Client: The target is an IrrE N-terminal-like domain-containing protein from Alphaproteobacteria: MIDQATDAFEAPQPTNLLKTSVFNIAENIANQLNYQLDGDVKSVIEHIGGKVLVKDFWAERGKEDGSLIVRSQNDFLVYIPSDTSPLRDTFTMAHELGHYVLHYLWPLQVQKRVPFKLKATRYGSDRAEWEANWFASAFLMPEAEFKKTAIRVKSIGQLASEFGVSSQAASIRAKALDINVGD

The starting design is a 68-residue minibinder: MKKSKEKLYEEMLKERISKDLKNYKKYYKKHGDKFKNNPEKRKIFRKMILKFIQAFLEYVPFKEKRER

Computed backbone of the complex, before any changes:
Amino acid sequence: MIDQATDAFEAPQPTNLLKTSVFNIAENIANQLNYQLDGDVKSVIEHIGGKVLVKDFWAERGKEDGSLIVRSQNDFLVYIPSDTSPLRDTFTMAHELGHYVLHYLWPLQVQKRVPFKLKATRYGSDRAEWEANWFASAFLMPEAEFKKTAIRVKSIGQLASEFGVSSQAASIRAKALDINVGD
Amino acid sequence: MKKSKEKLYEEMLKERISKDLKNYKKYYKKHGDKFKNNPEKRKIFRKMILKFIQAFLEYVPFKEKRER
Repeated sequence: MIDQATDAFEAPQPTNLLKTSVFNIAENIANQLNYQLDGDVKSVIEHIGGKVLVKDFWAERGKEDGSLIVRSQNDFLVYIPSDTSPLRDTFTMAHELGHYVLHYLWPLQVQKRVPFKLKATRYGSDRAEWEANWFASAFLMPEAEFKKTAIRVKSIGQLASEFGVSSQAASIRAKALDINVGD
Repeated sequence: MKKSKEKLYEEMLKERISKDLKNYKKYYKKHGDKFKNNPEKRKIFRKMILKFIQAFLEYVPFKEKRER
């Protein structure tokens, strides 16, 4: 009874997968859903049963202040702040999709956990947040297309523009893949 | 051998992933333009996508074991 908190929401628990494994998972999902360069991560979320909602200032205070709420495999909500840009919203959605895949589906399918409820907040495990960021980066910037584009362009800024991400996100991805741009 | 049993399971997962991928893509090609106005077809598609994702996740540990 003590450790059977069936109605409580759990925080994300890290998979402890290698960074490259997280990249592979993210890239596989992105590539097979035809999401690559001009894809819409919101559409992917909705196709697998999620909903993207703007955070209601009064309704979400306290109890529902998480950025991802998963009640079941087919019922999850991604919350976007009301005061953010489209580029930031895109990364946020990919990050929350990462939590859904890595911190909900993974425990269910690979670790064979009984069904549970997940709430991801910004106060979760550092490792779990790294994994979600790795997922988001690779989902939005798949390695094969990113490397191909990096050969063609002259700057991190051009590379970022091709993928609809910030220059910082593209720079982090380039470093993770050991890619130099503009030399 | 004991490793042949694990290898057989890994191969079964690869076959399932390939089959799920073909099924999902075929369904999308046939019905994708109708998802906006047909919630039932969209629900079927969602199940096919999730089935594929889950099979792939089950395969990841076998792949990661070789890379360690």

Where do they meet?

Consultant: The binder's second helix lies across the target's Ile25, Ile29, Ile48, Leu105 and Trp106, reaching Leu18 and Ser21 near its end. Its first helix touches the target's Gln32 and Leu33. All structures here, and the effects of all binder swaps, are computed predictions rather than measurements.

Client: What does Leu50Gln+Glu58Gln+Pro61Leu do?

Consultant: It scores level with the start, which remains the running best. Binder position 50 trades packing on target Ile48 for hydrogen bonds to that residue's backbone, Gln73 and Tyr100. Leu61 adds target Val110, while Gln58 gives up the salt bridge to target Lys112. Gains and losses may cancel.

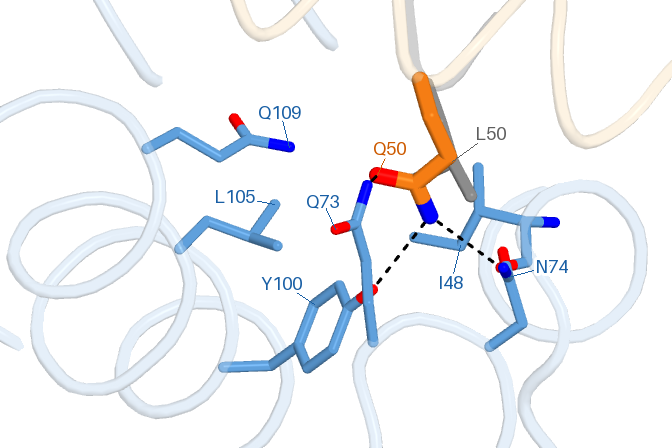
Leu50Gln near target Ile48, Gln73 and Tyr100, with the old side chain gray, the new one orange and target residues blue. In every panel, a dashed line is a polar contact in that particular model; the discussion ignores those that don't recur across predictions.

Client: And Ile49Met+Leu57Phe+Glu64Tyr?

Consultant: That scores far below the start, with no reliable placement on the target. Binder Leu57 had nestled among target Ile25, Val101, Leu105 and Trp106, and Glu64 had hydrogen-bonded to target Leu18 and Ser21. Aromatic rings may suit those spots poorly.

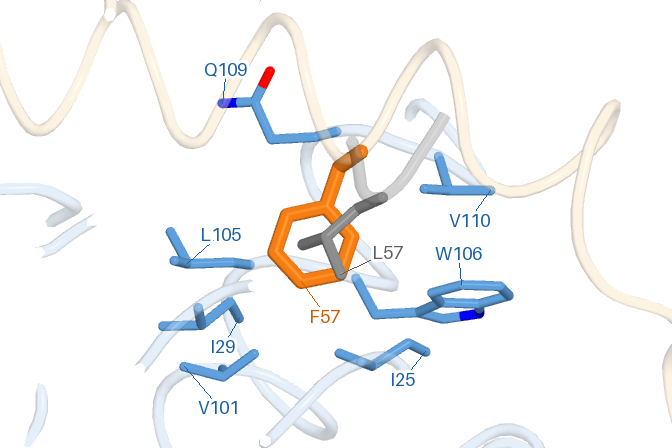
Leu57Phe amid target Ile25, Val101, Leu105 and Trp106.

Client: What about Leu21His+Leu50Met+Phe52Glu+Phe56Met?

Consultant: Predicted binding is much weaker. Both methionines add contacts, but binder positions 21 and 52 largely let go of target Gln32, and binder Tyr24 and Lys25 lose their hydrogen bonds to it. Loosening that edge probably outweighs the gains.

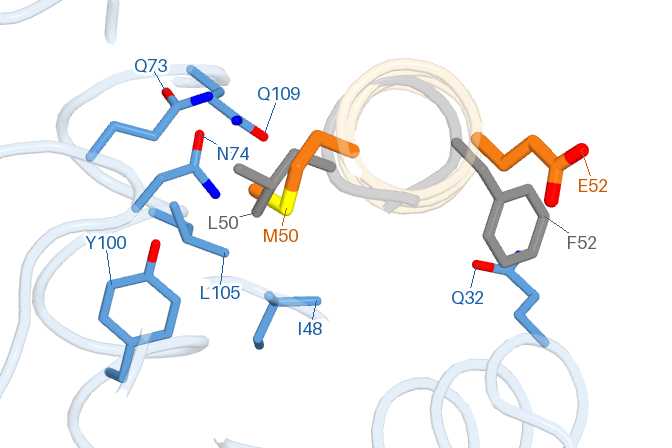
Leu50Met and Phe52Glu with target Gln32, Ile48 and Gln73.

Client: How does Leu21Met+Phe45Gln+Val60Leu+Arg68Met fare?

Consultant: It falls far below the start, and no trustworthy pose emerges. Binder Val60 had fitted against target Ile25 and Trp106, where leucine might crowd, but the other swaps also disturb contacts, so the cause is unresolved.

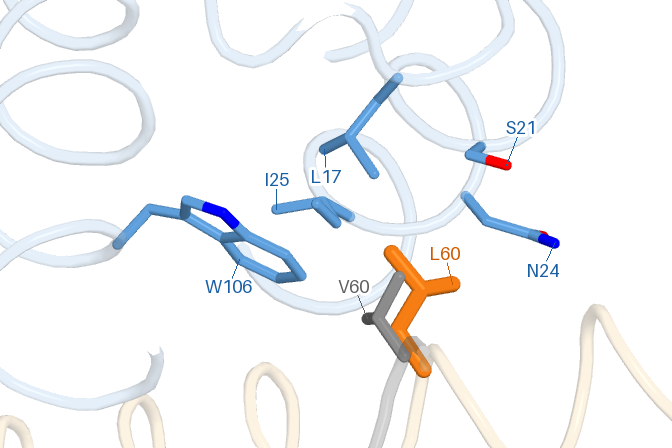
Val60Leu beside target Ile25 and Trp106.

Client: Suppose we take Tyr24Val+Arg46Ile+Leu50Phe+Phe52Asn?

Consultant: This is predicted to bind much more weakly. The short Val24 loses tyrosine's hydrogen bond to the target's Gln32 backbone and its packing on Leu33. Ile46 drops target Gly49, and Phe50 leaves target Ile48 for Gln73 and Tyr100. Asn52's new hydrogen bond to target Gln32 apparently cannot compensate.

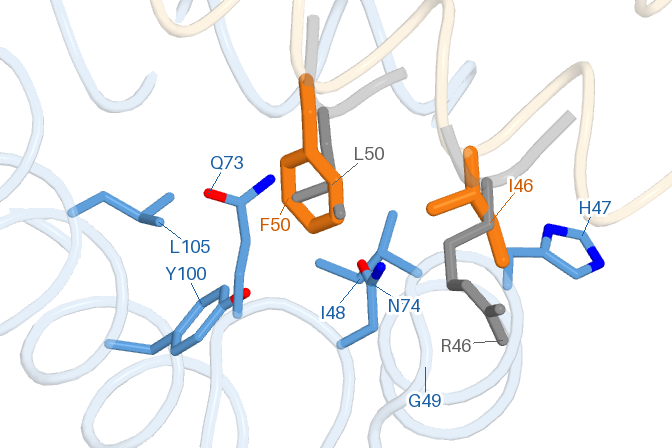
Leu50Phe and Arg46Ile near target His47, Ile48, Gln73 and Tyr100.

Client: What happens with Met12Glu+Leu50His+Phe52Trp+Gln54Glu?

Consultant: It scores above the start and becomes the running best, carrying all four swaps forward. His50 keeps target Ile48, adds Gln73 and Leu105, and hydrogen-bonds to Tyr100; a polar ring plausibly suits this partly polar patch. The larger Trp52 reaches target Ile29 as well as Gln32. Glu54 keeps glutamine's contacts, and position 12 has no lasting ones. No swap can be credited alone.

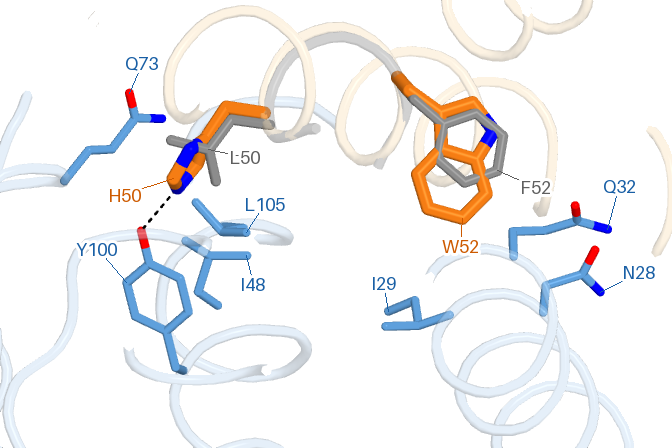
Leu50His and Phe52Trp with target Ile29, Gln32, Ile48 and Tyr100.

Client: From there, Glu15Lys+Arg46Lys+Phe56Leu?

Consultant: The prediction hardly moves, so the running best stays. Lys46 lies on target Ile48 and Gly49 as arginine did, and the smaller Leu56 keeps target Asn28 but loses Ile25. Binder position 15 has no regular partner.

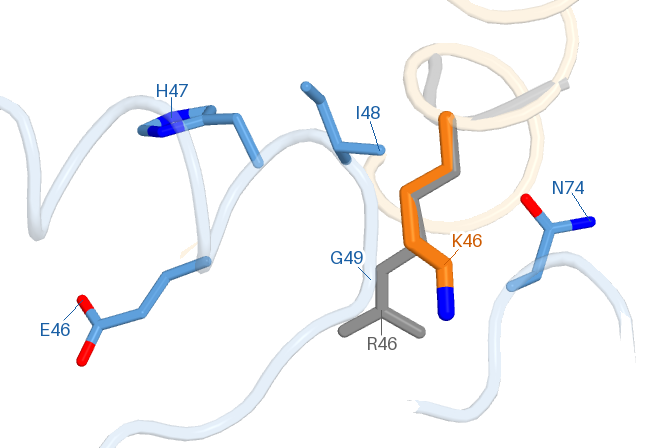
Arg46Lys beside target Ile48 and Gly49.

Client: And Ile53Tyr+Phe56Ala+Leu57Ile+Glu58Asp?

Consultant: That scores far below the running best and cannot be placed with confidence. Alanine removes the ring that lay on target Ile25 and Asn28, while tyrosine adds bulk and isoleucine branches closer to the backbone. Together they probably spoil the fit of the binder's hydrophobic face.

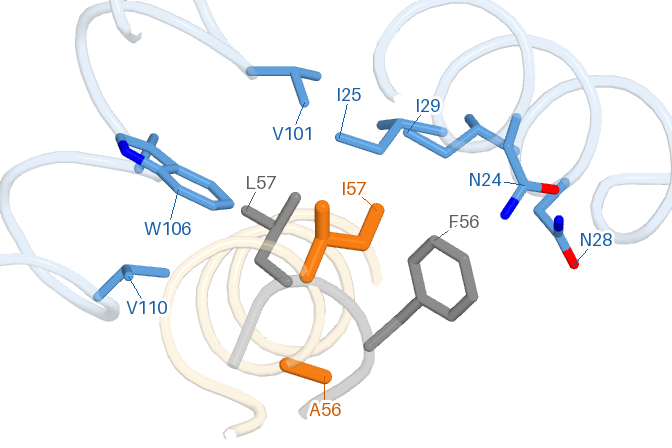
Leu57Ile and Phe56Ala, laid onto the earlier design's pose, near target Ile25, Asn28 and Trp106.

Client: What about Ile49Met+Leu57Phe+Glu58Phe+Arg68Asn?

Consultant: Much weaker binding is predicted. Met49 keeps its partners, Phe57 adds target Gln109 and Val110, and Asn68 finds new hydrogen bonds. However, Phe58 forfeits the salt bridge, and binder Tyr24 and Lys25 release target Gln32. The bulkier ring at 57 may shift the binder, so extra contacts need not mean a better fit.

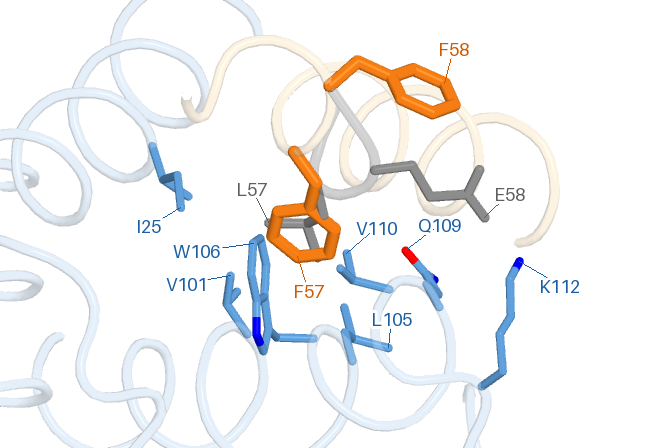
Leu57Phe and Glu58Phe with target Trp106, Gln109, Val110 and Lys112.

Client: How about Glu54Ala+Lys63Met+Glu64Asp?

Consultant: It ties, roughly, with the running best and is not kept. The shorter Asp64 preserves the hydrogen bonds to target Ser21 and the Leu18 backbone. Ala54 loses its bond to target Gln73 at no evident net cost, and binder position 63 had only grazed target Asn24.

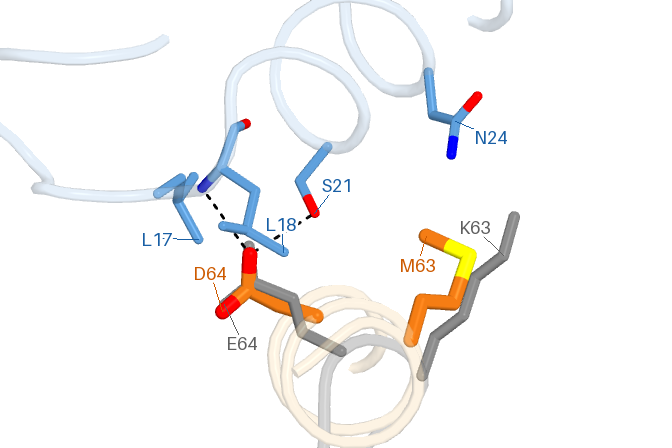
Glu64Asp and Lys63Met near target Leu18, Ser21 and Asn24.

Client: And Phe45Asn+Pro61Ala+Glu64Asp?

Consultant: This design is predicted to bind more tightly, and all three swaps enter the running best. Ala61 touches target Val110 besides Trp106 and should favor a helix more than proline. Asn45 mostly withdraws from target His47, which binder Tyr24 and Tyr28 now engage. Asp64 again holds target Leu18 and Ser21, but it also featured in the preceding tie, so its share is unclear.

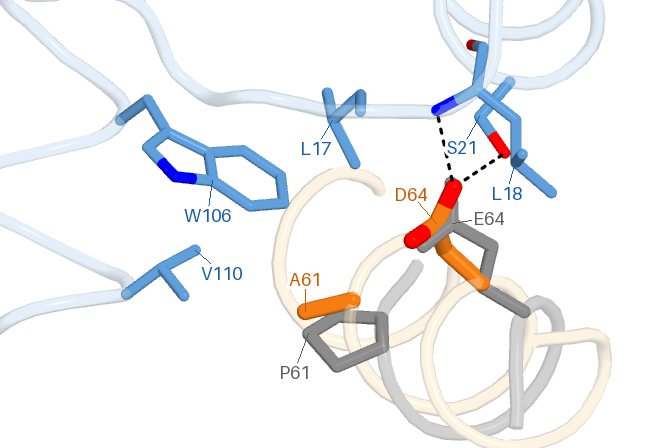
Glu64Asp and Pro61Ala with target Leu18, Ser21, Trp106 and Val110.

Client: What does Leu8Ile+Asn37Lys+Glu58Gln do to that?

Consultant: It scores about the same, and the running best stands. Binder positions 8 and 37 make no lasting target contact. Gln58 loses the salt bridge to target Lys112 but hydrogen-bonds to the Gln109 backbone, suggesting the charge is dispensable.

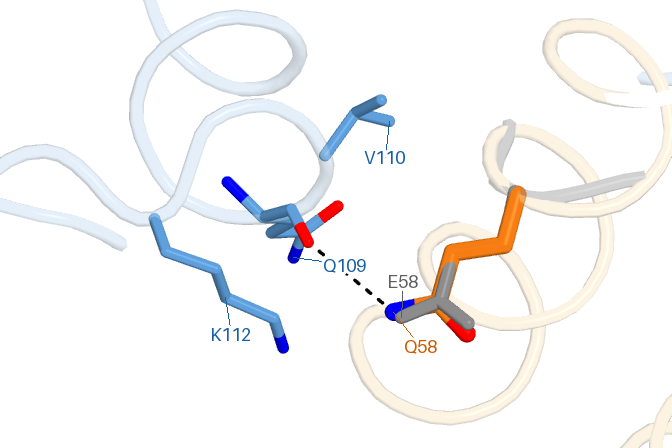
Glu58Gln beside target Gln109 and Lys112.

Client: And Leu21Asn+His50Leu+Leu57Met+Asp64Ile?

Consultant: It lands far below the running best. Leu50 retains only target Gln73, Met57 slips from target Ile25 toward Gln109 and Val110, and Ile64's side chain cannot form aspartate's hydrogen bonds. Asn21 gains a bond to target Gln32, seemingly too little against these losses.

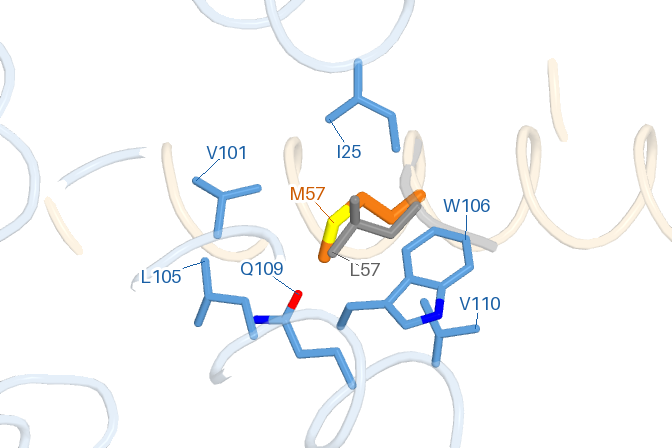
Leu57Met among target Ile25, Trp106, Gln109 and Val110.

Client: What comes of Glu11Lys+Phe56Leu+Glu58Gln?

Consultant: Predicted binding is essentially unchanged, as is the running best. Leu56 keeps only target Asn28, losing Asn24 and Ile25. Gln58 again gives up target Lys112, though binder Glu54 now pairs with it. Lys11 has no steady partner.

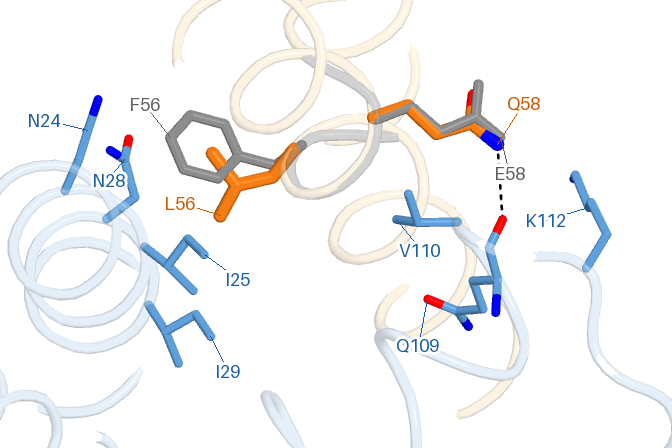
Phe56Leu and Glu58Gln near target Ile25, Asn28, Gln109 and Lys112.

Client: How does His50Phe+Ile53Val+Leu57Ile compare?

Consultant: It scores below the running best. Phe50 covers the same patch as histidine but cannot hydrogen-bond to target Tyr100, and the smaller Val53 only brushes target Ile29. Ile57 keeps leucine's partners and adds target Gln109, so contacts alone do not implicate it.

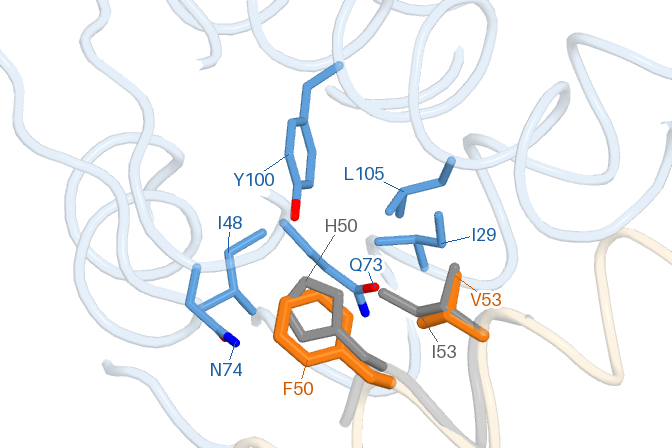
His50Phe and Ile53Val with target Ile29, Ile48 and Tyr100.

Client: And Lys25Asp+Leu57Ser+Asp64Tyr?

Consultant: The prediction is for far weaker binding, with no dependable pose. Asp25 replaces the lysine that bonded to the target's Gln32 backbone, Ser57 puts a small polar group on a hydrophobic patch, and Tyr64 replaces a compact hydrogen-bond acceptor. Any could contribute.

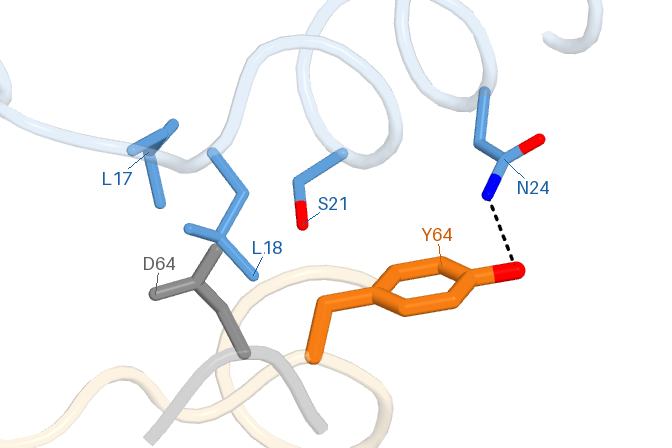
Asp64Tyr near target Leu17, Leu18 and Ser21.

Client: Which design is best overall?

Consultant: The one carrying Met12Glu+Phe45Asn+Leu50His+Phe52Trp+Gln54Glu+Pro61Ala+Glu64Asp, which scores above the start with a confidently predicted interface: MKKSKEKLYEEELKERISKDLKNYKKYYKKHGDKFKNNPEKRKINRKMIHKWIEAFLEYVAFKDKRER

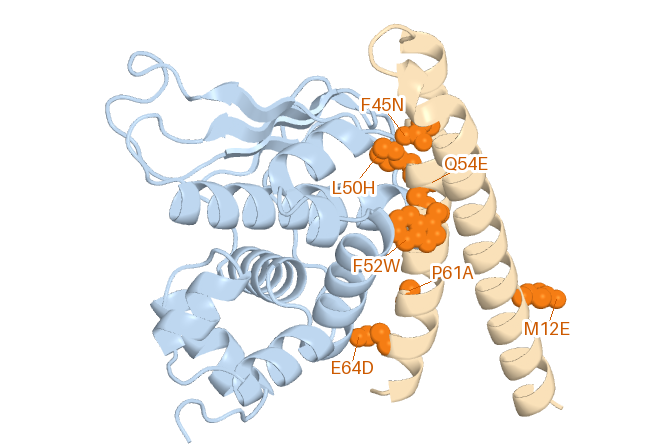
The whole final complex, target pale blue and binder pale orange, with side chains that differ from the start as orange spheres.

Client: So what does this target want?

Consultant: The predictions favor a hydrophobic helical face with polar anchors. On the binder, that means Leu57 against target Ile25, Leu105 and Trp106, flanked by Ile53, phenylalanine or leucine at 56, Val60 and Ala61. They favor histidine at 50 to pack while bonding to target Tyr100, tryptophan at 52 by target Gln32, and aspartate or glutamate at 64 for target Leu18 and Ser21. The first helix, through Leu21, Tyr24 and Lys25, should hold the target's Gln32 and Leu33 edge. Binder positions 54 and 58 seem more forgiving.

They disfavor replacing Leu57, putting tyrosine or isoleucine at 64, and loosening the first helix's grip. Since the swaps always come in groups, each preference is an inference.